The starting design is an antibody Fv directed at a PilZ domain-containing protein from Marinobacter. The target sequence shown may be a single domain of that protein.

Target: MEHRLSKRIPGRVSLLVFKRGMPVATGLVQDASRRGVFVATDYDDVKLNQTVELELYYPDRTMESLRRLKAHVVRKSEQGIGLDFDMVENDALCIAHLLQWLQQHPKAQRHYSPMH

Starting design: VH: QVQLVESGGGVVRPGRSLRLSCAASGFTFSKTPMNWVRQAPGKGLEWVAYIINWGDVKYYRDSVKGRFTISRDDSKNTLYLQMNSLRTEDTAVYYCARLNNSYSESNPDLQAMDVWGLGTTVTVSS VL: DIVMTQSPLSLSVTPGEPASISCRSSQSLVSDQGDNSLDWYLQKPGHSPQLLIYLASNRFSGVPDRFSGSGSGTEYTLKISRVEAEDVGVYYCMQMFSTPPTFGQGTKLEIK

Predicted complex (target, then binder):
């Protein structure tokens, strides 16, 4: 990941991408930092600077209020989309929980997802 | 050139099953979320079910949950609605519709059901 | 479920005159990003529905500019500046703010 912030934490968290209250795609968090997240997906119907909502699916029983993040698209690639939190309002606990979960569940662990 | 064509409707008695099909062409079906919407005779539109472009993420209106199953076969560009335990209130024309969320200068921020099929009629009567 | 209420339910218009259709939602349809999650559809007699307006005010490609949408929050309006014979049909508003998506009851537009 070019232009990554310091302390990008790798991992895998399944998610749904939402636009206008409807899910439009599935994806996987591959890494995250306090400033953003990279989502592996083949969904390409997004535009730079577009805001999307992510619904994260943790294998444990994470509270629903901690599973929602808003981000805007800063990069598109064949591997997925790069997203930034800076210009959208999020509960800081949601981002902190994602980072903590990724740190506690290194990328080498098998992915857990109700999707796919 | 974008086209959706429903089939599989018919006349059945309550408690029976039907399977609807929606054949898609002219767009990348595998990347497109799909809807079923129905319309009872002389009544308005009612959303029924939704499936996203990847596998098993599905949503249903409460009145059909547990009886209807939406599914898709991306290798055949076909959407399905399996309708079990049919009731008289399920009598309707059933439309499939794609959710188009593509970006263009003509339709910036489009996220709507822009193409609908012609409909297939389901009649459930004793 | 969000209840969508249209008024009037029936409208008879002289060709060339304007028409206005209202849609009210039981709760706000404004997203956290400021979008009004309300679409308008027309179902012409004997046809499937067709998209007219998305996100309250964006005219879908190919829709004549005599159609316009406005509104925010819980109140939305579709206007036709000069009604033509081809505009006959039933108009539906629909919210996609939350699941399940829901439609208004429809407004039948007829020519006098």
């Amino acid at each position: 990941m070019e232009h990554r912030l310091s302390k990008r934490i790798p991992g895998r968290v399944s998610l749904l991408v939402f636009k206008r209250g409807m899910p439009v795609a599935t994806g996987l968090v591959q890494d995250a930092s306090r400033r953003g997240v990279f989502v592996a997906t083949d969904y390409d119907d997004v535009k730079l600077n577009q805001t999307v909502e992510l619904e994260l699916y943790y294998p444990d029983r994470t509270m629903e209020s901690l599973r929602r993040l808003k981000a805007h698209v800063v990069r598109k690639s064949e591997q997925g989309i790069g997203l930034d939190f800076d210009m959208v309002e999020n509960d800081a606990l949601c981002i902190a929980h994602l980072l903590q979960w990724l740190q506690q569940h290194p990328k080498a662990q098998r992915h857990y997802s109700p999707m796919h | 050139q974008v086209q959706l064509v429903e089939s599989g409707g018919g006349v059945v008695r309550p408690g029976r099953s039907l399977r609807l099909s929606c054949a898609a062409s002219g767009f990348t079906f595998s990347k497109t979320p799909m809807n079923w919407v129905r319309q009872a005779p002389g009544k308005g539109l009612e959303w029924v079910a939704y499936i996203i472009n990847w596998g098993d993420v599905k949503y249903y209106r409460d009145s059909v949950k547990g009886r209807f199953t939406i599914s898709r076969d991306d290798s055949k560009n076909t959407l399905y609605l399996q309708m079990n335990s049919l009731r008289t209130e399920d009598t309707a024309v059933y439309y499939c519709a794609r959710l188009n969320n593509s970006y263009s200068e003509s339709n910036p921020d489009l996220q709507a059901m822009d193409v609908w099929g012609l409909g297939t009629t389901v009649t459930v009567s004793s | 479920d969000i209840v969508m209420t249209q008024s009037p339910l029936s409208l008879s218009v002289t060709p060339g005159e304007p028409a206005s259709i209202s849609c009210r939602s039981s709760q706000s349809l404004v997203s956290d990003q400021g979008d009004n999650s309300l679409d308008w559809y027309l179902q012409k007699p004997g046809h499937s529905p067709q998209l007219l307006i998305y996100l309250a005010s964006n005219r879908f490609s190919g829709v004549p500019d005599r159609f316009s949408g406005s509104g925010s929050g819980t109140e939305y309006t579709l206007k036709i500046s000069r009604v033509e014979a081809e505009d006959v049909g039933v108009y539906y508003c629909m919210q996609m703010f939350s699941t399940p998506p829901t439609f208004g009851q429809g407004t039948k537009l007829e020519i006098k």

All structures and effects here are computed rather than measured, with each effect judged by comparing predicted interfaces. Binder residues are marked HC (heavy chain) or LC (light chain), and numbering is sequential along each chain.

The Fv sits on a set of target strands and their adjoining loops, centred on the stretch from K19 to A25. In CDR-H2, HC Y50, I52 and Y59 gather around target P23, while LC M96, T99 and P101 of CDR-L3 lie against target M22. Polar contacts flank this hydrophobic patch. HC N101 and Q111 of CDR-H3 reach target K19, and salt bridges join HC K31 to target D44, LC D32 to target K70 and LC D39 to target R20. Each trial mutates the best design so far, called the template, and is compared with it.

## Trial 1: HC Q111E

HC Q111E gives a predicted loss of affinity. The glutamine rests against target K19 and R20 and hydrogen bonds to R20 through its own backbone. A glutamate might seem suited to these basic neighbours, but the variant cannot be placed reliably on the target, so no contacts explain the loss. The template is unchanged.

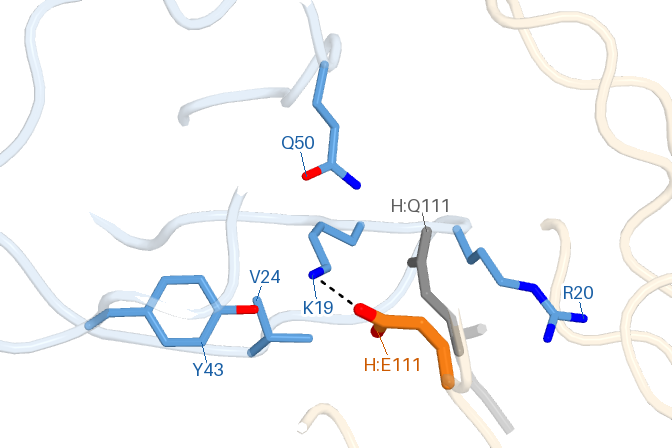
HC Q111E near target K19 and R20, with the old side chain in gray, the new one in orange and target residues in blue. Throughout, dashed lines are the polar contacts of just the one model drawn; the text counts only contacts that most of the models share.

## Trial 2: HC N101Y

With HC N101Y, the modelled interaction gets weaker. The asparagine hydrogen bonds to target Y43 and, through its backbone, to target K19. A tyrosine ring may be too bulky for this polar site, although the variant's pose is too uncertain to show that. The asparagine stays.

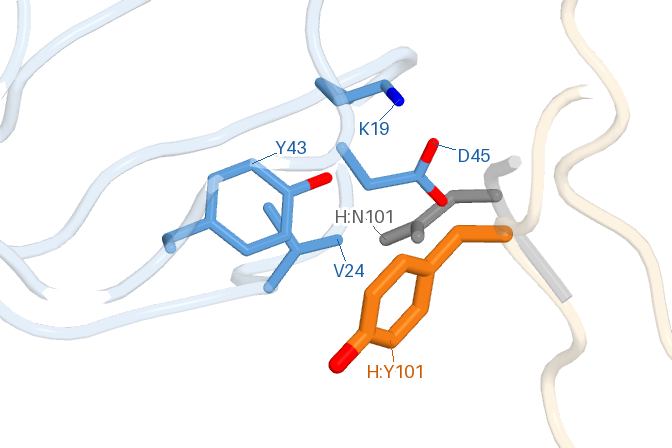
HC N101Y with target K19, V24, Y43 and D45.

## Trial 3: HC I52L/W54Q and LC Q33D

Predicted affinity rises with HC I52L/W54Q and LC Q33D. HC L52 keeps the isoleucine's contacts with target P23 and A25 and adds V24. Where HC W54 lay against target D42, the glutamine hydrogen bonds to it and to the side chain and backbone of target T26. In CDR-L1, LC D33 retains the packing on target T51 and adds hydrogen bonds to its side chain and backbone.

Elsewhere, LC S37 and M96 pick up contacts with target R20. Better pairing of polar groups plausibly contributes to the gain, but no single mutation can be credited. All three enter the template.

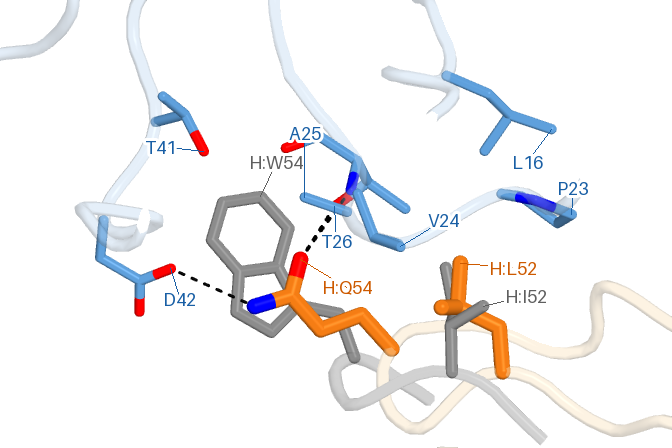
HC I52L/W54Q beside target P23, V24, A25, T26 and D42.

## Trial 4: HC V57K and LC L55W/T99Y

HC V57K with LC L55W/T99Y is expected to reduce affinity sharply. In the template, HC V57 touches target L16, LC L55 lies along target R20, and LC T99 hydrogen bonds to the backbone of target G21. Every replacement is larger, and the lysine brings charge to a hydrophobic contact. Crowding is a possible cause, but the variant has no dependable pose and the effects cannot be separated. None is kept.

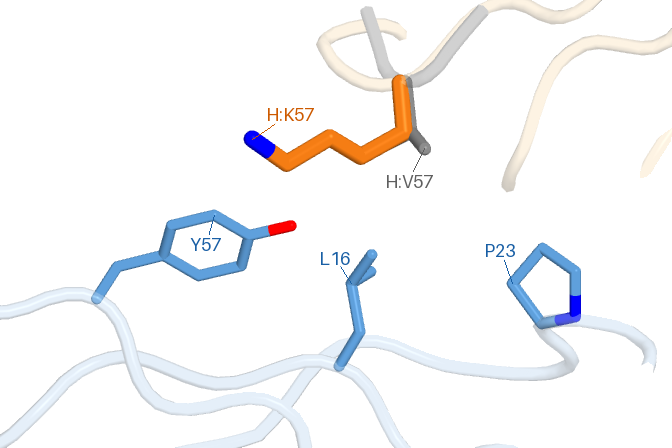
HC V57K with target L16, P23 and Y57.

## Trial 5: HC N101T

HC N101T produces a predicted gain. In the current template, the asparagine only grazes target V24, Y43 and D45, whereas threonine hydrogen bonds to Y43 and D45. The gain comes even though HC Q54 loses its hydrogen bond to target D42. Together with the tyrosine result, this suggests that the site suits a compact side chain with a hydroxyl close to the backbone. The mutation is carried forward.

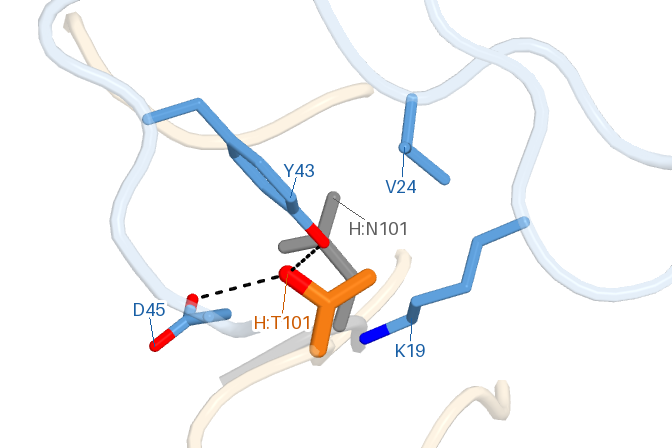
HC N101T among target K19, V24, Y43 and D45.

## Trial 6: LC D35Q

LC D35Q leaves predicted affinity about the same. The aspartate's salt bridge with target R20 gives way to simple packing. LC D33 now pairs with R20 instead, giving up its hydrogen bonds to target T51, so a neighbouring acid may compensate for the missing charge. The template keeps LC D35.

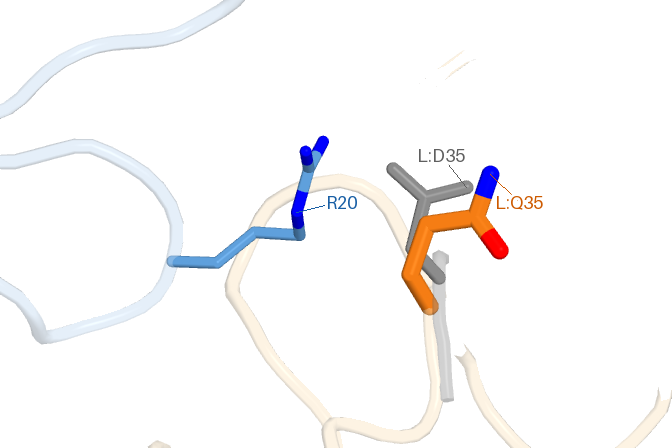
LC D35Q next to target R20.

## Trial 7: HC L99I

Predicted affinity falls steeply with HC L99I. The leucine makes only marginal contact with target V24, and the isoleucine has no consistent contact with the target. So small a difference does not explain the result. Branching nearer the backbone might disturb the base of CDR-H3, but that is an inference. The leucine is retained.

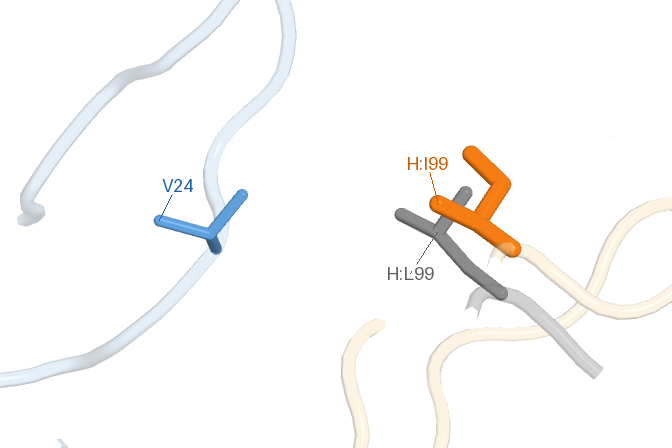
HC L99I with target V24.

## Trial 8: HC L52F

HC L52F brings a large predicted loss. Like leucine, phenylalanine covers target P23, V24 and A25, and it also reaches T26. New packing appears elsewhere, including HC W47 on target M22 and HC Y59 on target F18. However, HC Q54 no longer packs against target T26, HC T101 loses its hydrogen bond to target D45, and HC Y103 comes off target K47. The ring may shift the heavy chain away from a better fit, so added contacts need not mean a better interface. HC L52 stays.

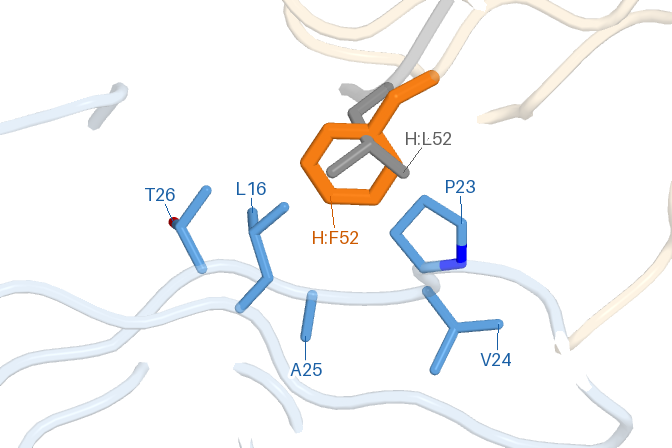
HC L52F against target P23, V24, A25 and T26.

## Trial 9: HC L110E

The modelled interaction is essentially unchanged by HC L110E. The leucine has no persistent contact with the target, and the glutamate only brushes target R20, without forming a salt bridge. HC Y59 gains packing on target F18, while HC T101 loses its bond to target D45. The position appears peripheral, and the mutation is not adopted.

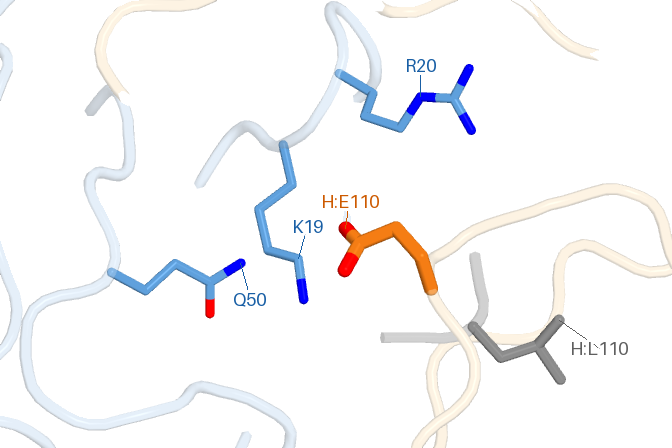
HC L110E near target K19, R20 and Q50.

## Trial 10: HC L99S and LC D33L/F97I

With HC L99S and LC D33L/F97I, the modelled interaction gets much weaker. HC S99 loses the leucine's faint contact with target V24. LC L33 lies against target T51, V52 and K70, but its side chain cannot make the aspartate's hydrogen bonds. LC I97, like the phenylalanine, only skims target R20 and G21, and it no longer reaches M22.

The salt bridge from LC D32 to target K70 and the bond from HC T101 to target D45 also disappear, although CDR-H3 gains other contacts. Trial 7 makes the loss of HC L99 a plausible contributor, but the light chain mutations may matter too. The template stands.

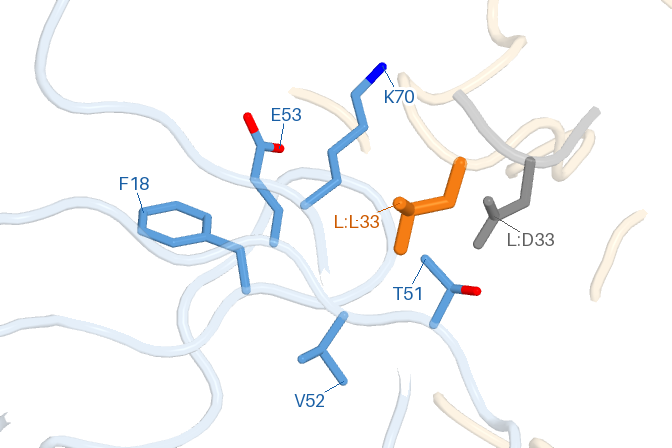
LC D33L with target T51, V52 and K70, with the old binder laid onto the new pose.

## Trial 11: HC Y103W

HC Y103W has no appreciable effect on predicted affinity. The tyrosine lies across target D45, V46 and K47 and hydrogen bonds to target Q50. Tryptophan keeps the packing on D45 and K47 and bonds to the D45 backbone instead. Either aromatic side chain seems able to cover this loop while offering a polar group. The tyrosine remains.

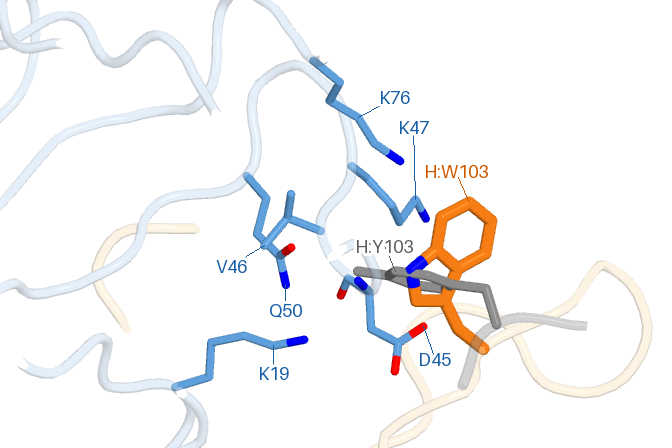
HC Y103W beside target D45, V46, K47 and Q50.

## Trial 12: LC S98Q

LC S98Q is expected to enhance affinity. The serine, in CDR-L3, sits at the edge of contact with target G21 and M22, and the glutamine only just reaches G21. These contacts do not account for the gain. The mutation joins the template.

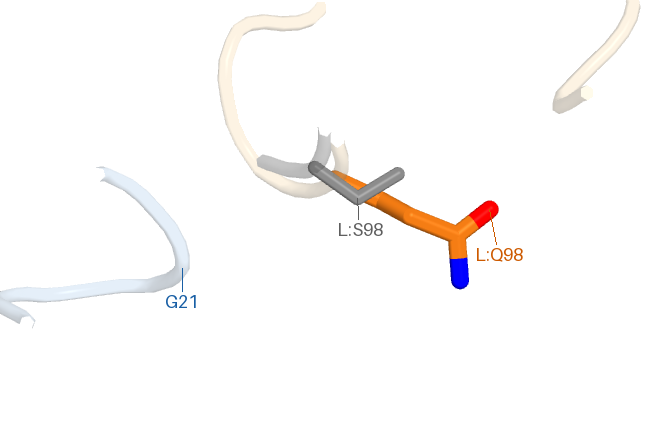
LC S98Q near target G21.

## Trial 13: HC D109S and LC S31T/D35N

A large predicted loss follows from HC D109S with LC S31T/D35N. HC D109 forms a salt bridge with target K47 and bonds through its backbone to target R20, whereas the serine only grazes R20 and Q50. LC S31 and D35 both lie against target R20, the latter in a salt bridge, and neither replacement holds a stable contact.

HC Q111 and LC S37 form new hydrogen bonds to target R20, while HC T101 loses its bond to target Y43 and LC T99 leaves target M22. Removing both acids from a basic patch is a likely cause. Since LC D35Q was tolerated, the charge at LC 35 alone is probably not the explanation. The mutations are discarded.

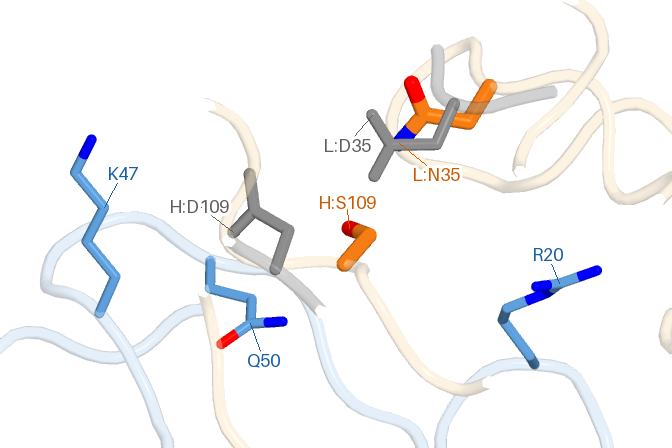
HC D109S and LC D35N with target R20, K47 and Q50.

## Trial 14: HC Q111G and LC M96E/P101L

Predicted affinity falls with HC Q111G and LC M96E/P101L. Glycine at HC 111 gives up the packing on target K19 and the hydrogen bond to its backbone, leaving a slight contact with target R20. LC M96 rests on target M22, which the glutamate hardly reaches, while LC L101 preserves the proline's contact there. HC T101 also loses its bond to target Y43. Both the missing glutamine and a charge beside the hydrophobic patch could contribute. The template is kept.

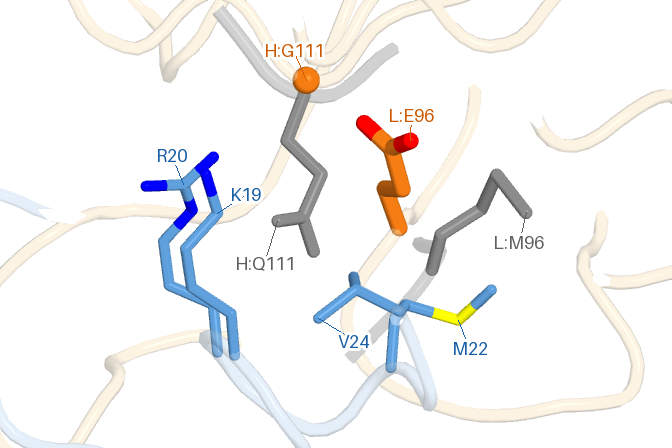
HC Q111G and LC M96E with target K19, R20, M22 and V24.

## The best design

The best design is the template from trial 12, carrying HC I52L/W54Q/N101T and LC Q33D/S98Q. It shows a large predicted gain over the start, and its interface is modelled with confidence.

Final design: VH: QVQLVESGGGVVRPGRSLRLSCAASGFTFSKTPMNWVRQAPGKGLEWVAYILNQGDVKYYRDSVKGRFTISRDDSKNTLYLQMNSLRTEDTAVYYCARLNTSYSESNPDLQAMDVWGLGTTVTVSS VL: DIVMTQSPLSLSVTPGEPASISCRSSQSLVSDDGDNSLDWYLQKPGHSPQLLIYLASNRFSGVPDRFSGSGSGTEYTLKISRVEAEDVGVYYCMQMFQTPPTFGQGTKLEIK

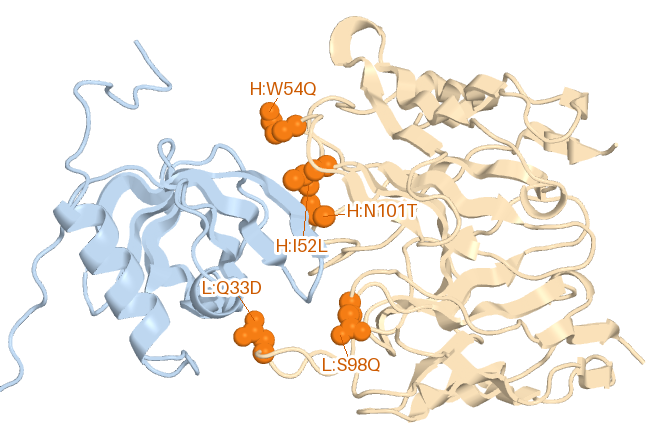
The whole final complex, with the target in pale blue, the binder in pale orange and side chains that differ from the start as orange spheres.

## What the target wants from a binder

The predictions favor close, largely hydrophobic packing over target M22 to A25, supplied by HC Y50, L52 and Y59 and by LC M96, T99 and P101. Around it, they favor acids facing the basic residues: HC D109 at target K47, LC D32 at target K70, and an acid near target R20, here LC D35. Hydrogen bonds complete the interface, from a small hydroxyl side chain at HC 101 to target Y43 and D45, and from glutamine at HC 111 to target K19. HC 103 accepts tyrosine or tryptophan. HC Q54 at target T26 and LC D33 at target T51 are supported only as part of a combination, and glutamine at LC 98 is favored for no evident reason.

The predictions argue against aromatic rings at HC 52 and 101, glutamate at HC 111, and replacing HC L99, despite its slight contact with the target. Less certainly, because the evidence comes from combined mutations, they disfavor enlarging HC V57, LC L55 and LC T99, placing charge beside target M22, and stripping the acids that face target R20 and K47.